The target is a DUF2023 family protein from the PVC group, or possibly one domain of it.

Target sequence: MQVFGHHVYEYRKGLRNLVLHTVRADELHAAIHRLELAEIEYQTYPVKNTDRVNIFFGAKESVDVIRVIGKDDLNHYTPEEDFMLGTMLGYDRRQQCVRYLEQRVKWEKRQAQSTEKSDVLDRGC

Starting minibinder: MSYEERFKIVKYALAKVVELEEEFEKNNPDLSPEDKERYIQQISGGLYRFALKELIKLFLEIKKQ

Predicted complex (target, then binder):
């Protein structure tokens, strides 16, 4: 909860546009109440097979993108969704570009292999 | 312009950002991290912001359908 409060303070000072913070399920109500009192937009998703919850909070426009994605498992984000998240979280822009381009190539290769039924071979095409 | 064509433009723009920044670093290997970041913003910042905005627009348009 102390780290959560620090992140809320940083957001209110304009240091962050979107924050991703994980809390225990028994702390969720207190964290949400604090965000609601501060009139900060938020969206929550449970972390699979744990007692923890991911809280995205920040600028309405950023949180709206998270809501449109609508996925509780970050591993299921498409390359585009992952890129938007990393950018909104303030990650290094060039690293995000490289990551996106790599993920896009892998995704397109999987699509081509699925269509061609050339499935079990890893040839680096 | 189709969604596919717009995605190609975004991919090309992001690839160009990486290319421009790598060329800059190759030509200026001894810059401090602070100076490198400053020049990188000047070199590719506008192209990066363009690509990001287009990507977000595309994502939101597809979701509305």
């Amino acid at each position: 909860m102390q780290v959560f409060g620090h992140h809320v303070y940083e957001y209110r000072k304009g240091l962050r546009n979107l924050v991703l913070h994980t809390v225990r399920a028994d702390e969720l109500h207190a964290a949400i109440h604090r965000l609601e009192l501060a009139e900060i937009e938020y969206q929550t998703y449970p972390v699979k097979n744990t007692d923890r919850v991911n809280i995205f909070f920040g600028a309405k426009e950023s949180v709206d993108v998270i809501r449109v994605i609508g996925k509780d498992d970050l591993n299921h984000y498409t390359p585009e969704e992952d890129f938007m998240l990393g950018t909104m979280l303030g990650y290094d822009r060039r690293q995000q570009c490289v990551r996106y381009l790599e993920q896009r190539v892998k995704w397109e290769k999987r699509q081509a292999q699925s269509t061609e039924k050339s499935d079990v071979l890893d040839r680096g095409c | 312009m189709s969604y596919e064509e717009r995605f190609k433009i975004v991919k090309y723009a992001l690839a160009k950002v990486v290319e421009l920044e790598e060329e800059f670093e190759k030509n200026n290997p001894d810059l401090s991290p602070e100076d490198k970041e400053r020049y990188i913003q000047q070199i590719s910042g506008g192209l990066y912001r363009f690509a990001l905005k287009e990507l977000i627009k595309l994502f939101l348009e597809i979701k509305k359908q």

Every structure and binding outcome described here comes from computation, and none has been measured.

## Variant 1: V18I

We begin with V18I, in the binder's first helix, and it is predicted to be tolerated, with no real gain. Valine rests against the target's V98. Isoleucine, one carbon larger, keeps that contact and reaches the target's C97 as well. There seems to be room for the extra carbon but little reward for it. The parent sequence, meaning the best design so far, remains the starting one.

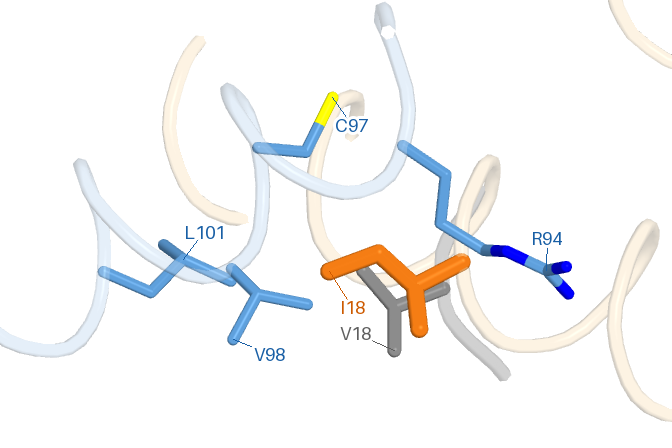
V18I is shown with the old side chain in gray, the new one in orange, and target residues R94, C97, V98 and L101 in blue. These views use one predicted model apiece and draw its polar contacts as dashes; only those that persist from model to model count as bonds in the text.

## Variant 2: F7Y, E21D and L55K

Together, F7Y, E21D and L55K are expected to hurt, and we leave them behind. In the parent sequence, F7 lies against the target's E80, E21 forms salt bridges with its R93 and R94, and L55, on the second helix, meets its E80 and F83.

The variant cannot be placed reliably, so we reason from the old contacts. Lysine brings a charge to a site beside an aromatic ring, aspartate shortens the reach to the arginines, and tyrosine adds a polar hydroxyl. Any of these could contribute.

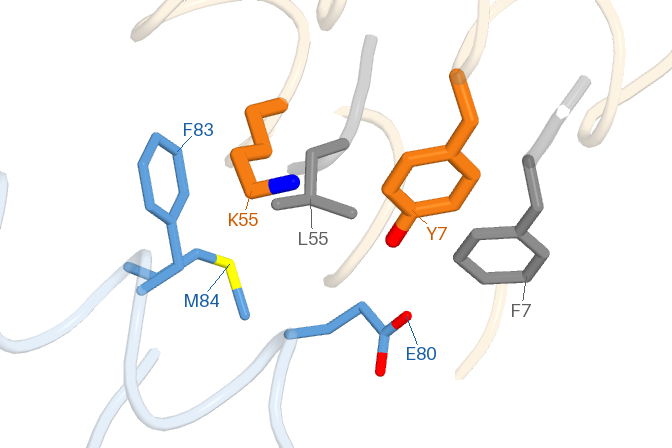
The binder's L55K and F7Y appear with target residues E80, F83 and M84.

## Variant 3: E22D and K63H

Pairing E22D with K63H leaves the design about as likely to bind, by the model. E22 only grazes the target's R94, whereas D22 forms a salt bridge with it. Meanwhile the binder's E25 loses its own bridge to that arginine, so one ion pair may simply replace another. H63 leans on the target's V68 as lysine does, and the binder's A15 picks up the target's L101. Neither mutation is kept.

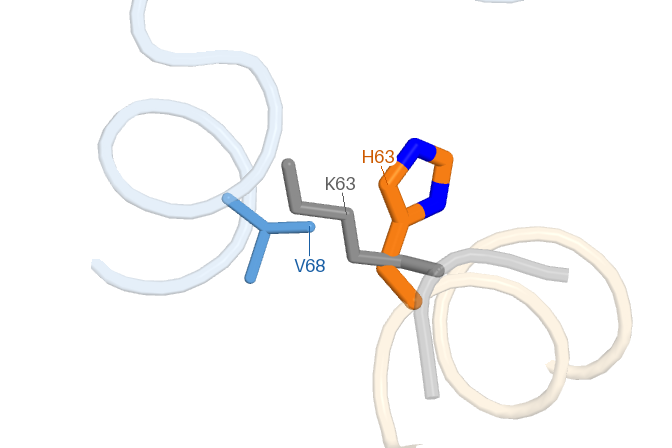
K63H is drawn beside the target's V68.

## Variant 4: E21Q and L55N

The combination of E21Q and L55N underperforms in silico and is dropped. Its modelled position is too uncertain to give us new contacts. Glutamine lacks the charge that pairs E21 with the target's R93 and R94, and polar asparagine is a poor substitute for leucine against the target's F83. This variant alters positions 21 and 55 together, as variant 2 does, so we cannot separate their effects.

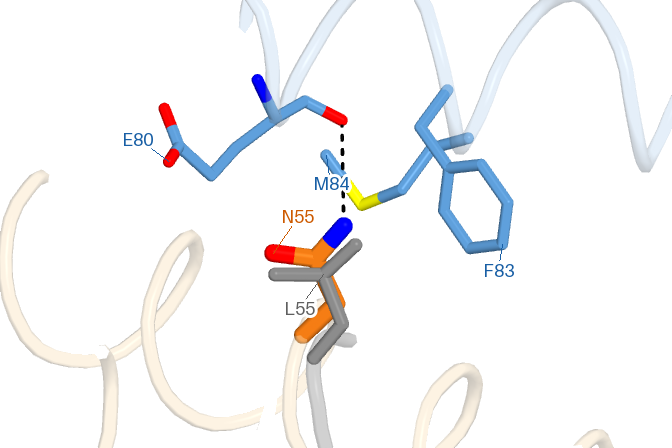
L55N is shown with E80, F83 and M84 of the target.

## Variant 5: V17I

V17I, in the first helix, is predicted to be neutral, and the parent sequence stands. Valine only brushes the target's C97, and where isoleucine would sit is uncertain. A conservative mutation at the edge of an interface plausibly has little to gain or lose.

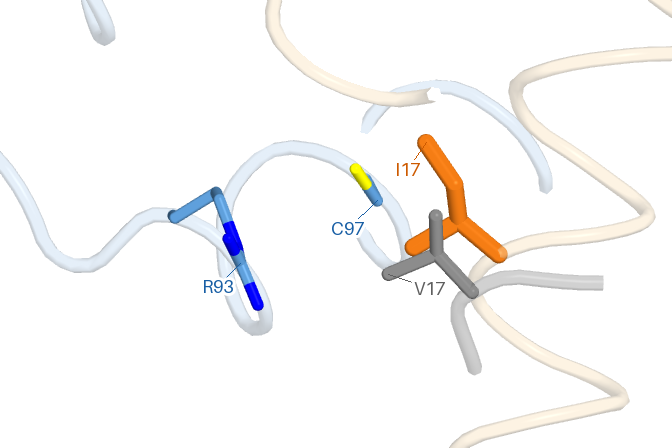
Target residues R93 and C97 accompany V17I in this view.

## Variant 6: L60S

Next comes L60S, late in the second helix, which performs about as well as the parent sequence in silico. Leucine makes a hydrophobic contact with the target's V68. Small, polar serine would be unlikely to reproduce it, although we have no dependable structure to check. The result suggests that this contact contributes little here. Leucine stays.

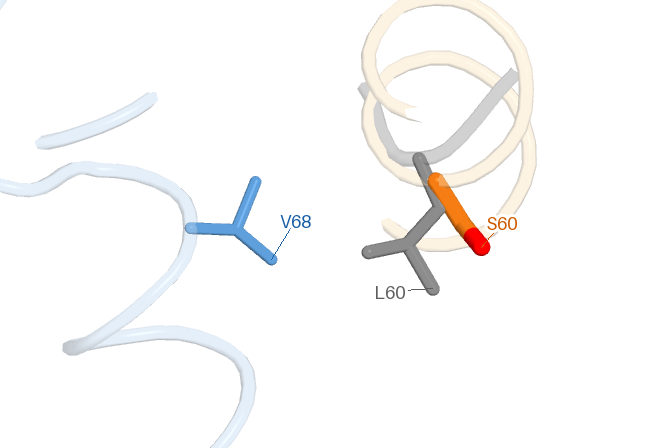
L60S appears near the target's V68, with the variant laid onto the earlier design's pose.

## Variant 7: E25Y

E25Y is expected neither to help nor to hurt, and it is not adopted. The glutamate, on the first helix, forms a salt bridge with the target's R94, which uncharged tyrosine cannot do. The ring's own contacts are unresolved. The bridge appears dispensable, perhaps because the binder's E21 also pairs with that arginine in the parent sequence.

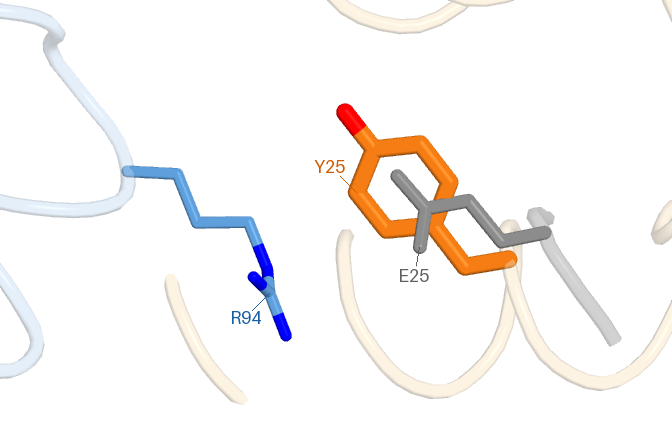
E25Y is pictured with the target's R94.

## Variant 8: K11A, E21Q and L60F

K11A, E21Q and L60F are predicted to be tolerated as a group, with no advantage, so the parent sequence is unchanged. K11 lies along the target's Y100 and R104 and pairs with its E108. E21 bridges to the target's R93 and R94, and L60 touches its V68. The new arrangement cannot be modelled with confidence.

Notice that both charged side chains go without a net penalty. Since E21Q also appears in variant 4, suspicion there shifts toward L55N, although the other mutations here could be masking a cost.

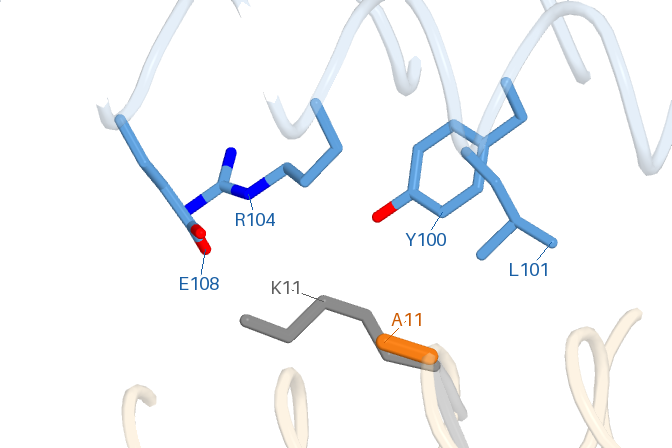
K11A is shown among target residues Y100, L101, R104 and E108.

## Variant 9: S44D

With S44D, on the second helix, binding is no more or less likely, by the model. An acid near the target's R93 could in principle form a salt bridge, but aspartate only skims the arginine, just as serine does. Having an opposite charge nearby is apparently not enough, and we keep serine.

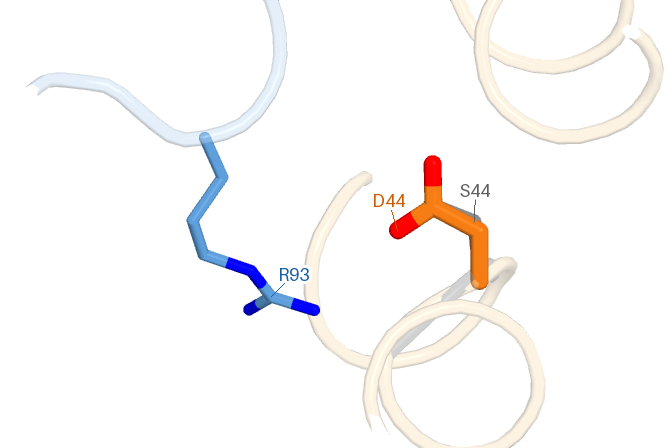
This close-up shows S44D and the target's R93.

## Variant 10: E25K and L55K

E25K with L55K is predicted to be damaging, and both are discarded. No trustworthy placement emerges. E25K turns a partner of the target's R94 into a like charge, while L55K replaces the leucine that meets the target's E80 and F83. Each variant with a polar or charged residue at position 55 has fallen behind, which suggests a need for a hydrophobic side chain, though none of them isolates that mutation.

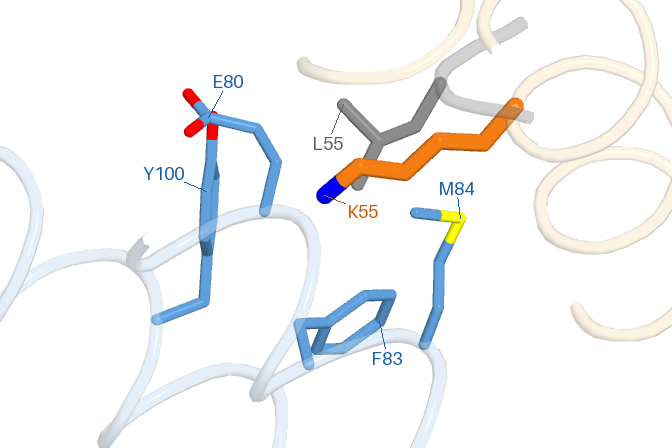
L55K is drawn with the target's E80, F83, M84 and Y100.

## Variant 11: F59L

F59L, on the second helix, outperforms the parent sequence in silico. Phenylalanine touches the target's V68, I69, E81 and M84, and leucine retains only M84. Elsewhere, however, the binder gains: E4 forms a salt bridge with the target's R104, A15 meets its L101, and L52 reaches its M84.

One reading is that the smaller side chain lets both helices settle more comfortably. A residue with many contacts is not necessarily the best fit for the interface as a whole. F59L enters the parent sequence.

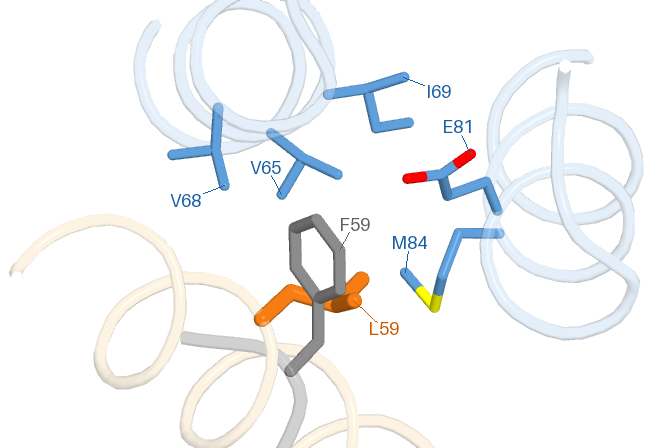
F59L appears with target residues V65, V68, I69, E81 and M84.

## Variant 12: E21S and K63I

E21S and K63I make the design far less likely to bind, by the model, and neither is retained. Serine cannot keep the salt bridges from E21 to the target's R93 and R94. In the current parent sequence, K63 rests on the target's V68 and hydrogen-bonds to its backbone, and an isoleucine side chain has no donor to offer. Losing polar contacts on both helices may explain the large drop, but without a reliable structure or separate mutations we cannot assign the blame.

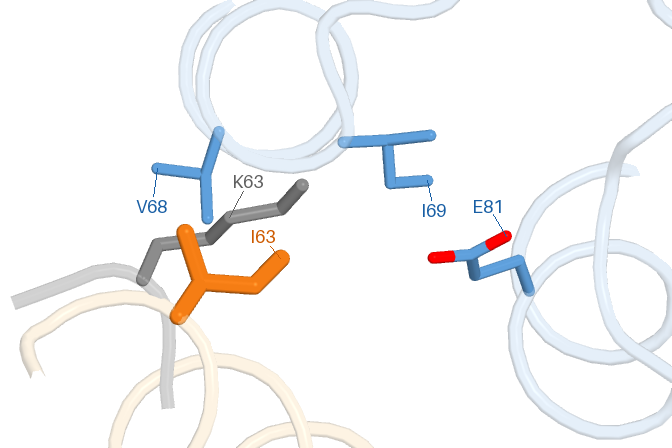
K63I is shown beside V68, I69 and E81 of the target.

## Variant 13: E22D

On its own, E22D is expected to hurt. As in variant 3, a glancing contact with the target's R94 becomes a salt bridge, but this time the binder's E21 stops nestling against that arginine. The shorter acid may draw R94 away from a better arrangement. The earlier neutral result comes with K63H and without F59L, so context seems to matter, and in neither case does the new bridge bring a net gain. E22 stays.

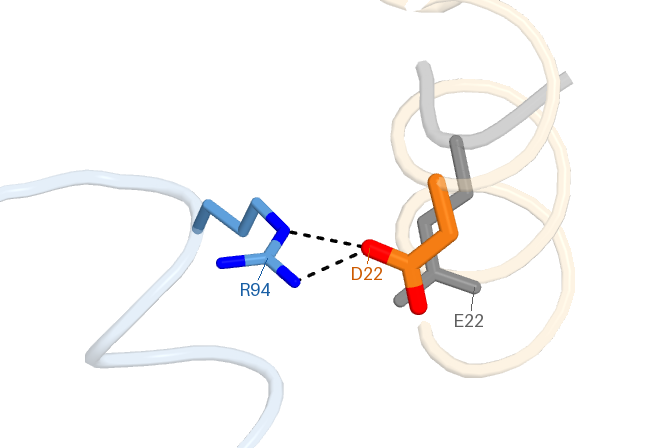
E22D is displayed with the target's R94.

## Variant 14: K11A and L52F

Combining K11A with L52F is predicted to be advantageous. Alanine gives up the salt bridge to the target's E108 and only brushes its Y100 and L101. On the second helix, F52 meets the same target residues as leucine, M84 and T87. The binder's L59 gains the target's V68, while its I56 loses the target's M84.

A broad ring may cover methionine and threonine more fully, but the contacts do not clearly explain the gain, and neither mutation is tested alone. Both are carried forward.

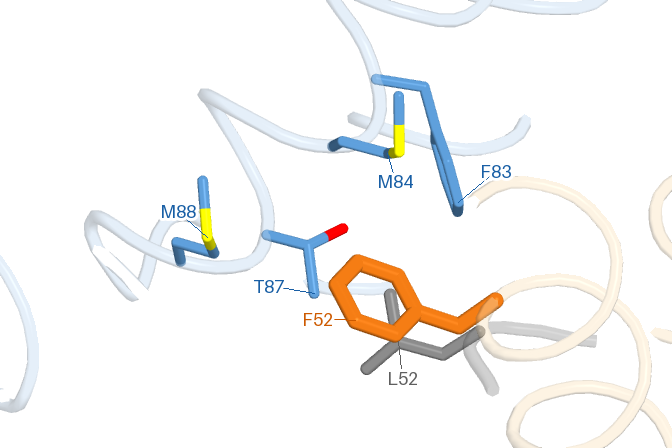
L52F is shown with target residues F83, M84, T87 and M88.

## Variant 15: K8E, A15L and E19D

K8E, A15L and E19D, all on the first helix, are together expected to help greatly. K8 has no steady partner, whereas E8 lies against the target's R104 and forms a salt bridge with it, despite sitting near the like-charged E108 of the target. A15 touches the target's L101, while the larger L15 spreads across its R94, C97 and V98. D19 pairs with the target's R94, where E19 has no lasting contact.

The whole binder also shifts. Its F7 gains the target's F83, M84 and Y100, and its L14 leaves Y100. Its E4 loses a bridge to the target's R104 but also moves clear of E108. A hydrophobic residue flanked by acids plausibly suits this target helix, where arginines flank a nonpolar patch. The credit belongs to the set, and all three join the parent sequence.

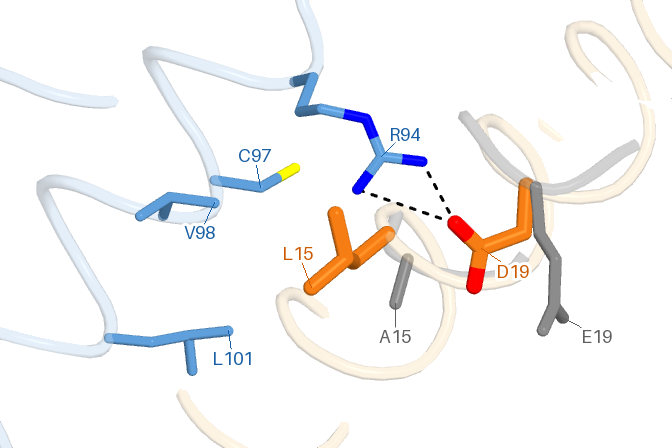
A15L and E19D appear with the target's R94, C97, V98 and L101, with the old binder laid onto the new pose.

## Variant 16: L14I

L14I makes binding more likely, by the model. Leucine contacts the target's F83, and isoleucine keeps that contact while adding its C97. The two side chains are the same size, so branching closer to the backbone probably gives a better fit.

The effects extend further. The binder's E8 reaches the target's L101, and its K53 pairs with the target's E61. Among the losses is the bridge from the binder's E21 to the target's R93. We keep L14I.

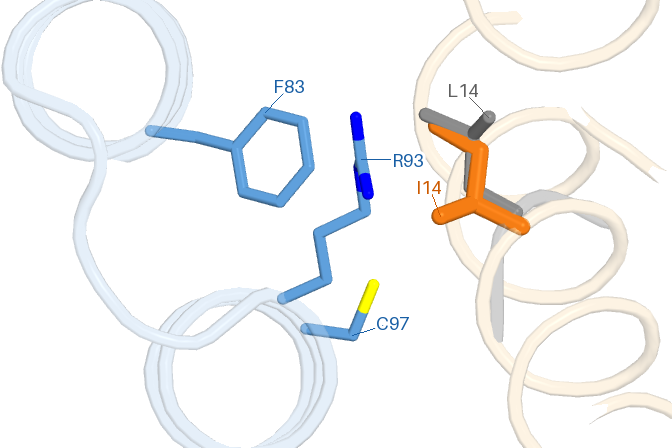
L14I is drawn among target residues F83, R93 and C97.

## Variant 17: E22R

The charge reversal E22R is predicted to be tolerated, without improving on the parent sequence. By now E22 forms a salt bridge with the target's R94. Arginine pairs with the target's D92 instead, while lying against R94 and bringing positive charges close together. The binder's I14 also trades the target's F83 for its R93. These gains and costs may roughly cancel, and E22 is retained.

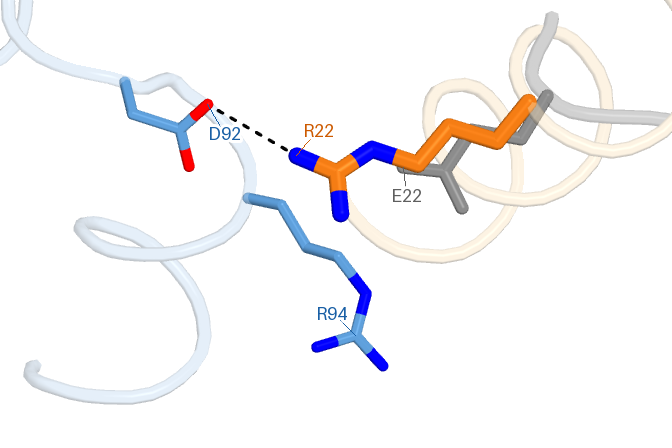
E22R is shown with the target's D92 and R94.

## The resulting design and its lessons

The best design overall is variant 16, which carries K8E, K11A, L14I, A15L, E19D, L52F and F59L. It far outperforms the starting sequence in silico, and its interface is predicted with confidence.

Final sequence: MSYEERFEIVAYAILKVVDLEEEFEKNNPDLSPEDKERYIQQISGGLYRFAFKELIKLLLEIKKQ

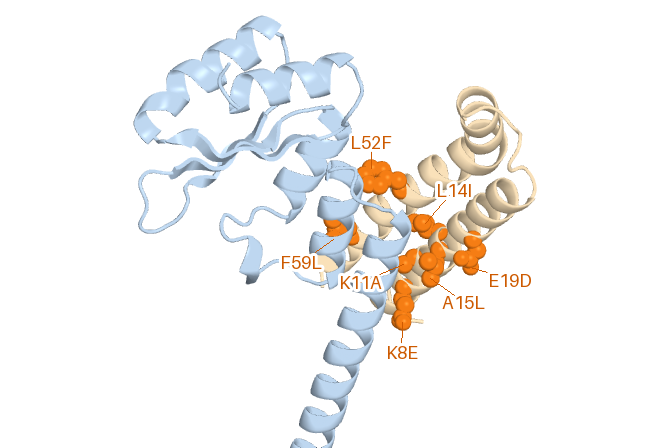
The whole final complex is shown with the target in pale blue, the binder in pale orange, and the side chains that differ from the start as orange spheres.

The predictions favor a hydrophobic core built from both binder helices. On the first, aromatic F7 and aliphatic I14 and L15 cover the target's F83, M84, C97 and Y100, and a small alanine suffices at position 11. On the second, F52 meets the target's M84, T87 and M88, and L55 meets its F83 and M84. Shape appears to matter more than bulk: isoleucine is preferred to leucine at position 14, and leucine to phenylalanine at 59.

Around that core, the predictions favor complementary charges. Acids at binder positions 19 and 22 pair with the target's R94, although 22 also accepts arginine, and E8 lies against the target's R104. The binder's basic R49 and K53 pair with the target's E61, and its K63 with the target's E81.

The predictions argue against polar or charged residues at binder position 55 and against combining E21S with K63I, although both warnings rest on grouped mutations. They also give no reason to shorten E22 to aspartate, which adds a modelled salt bridge without improving predicted binding.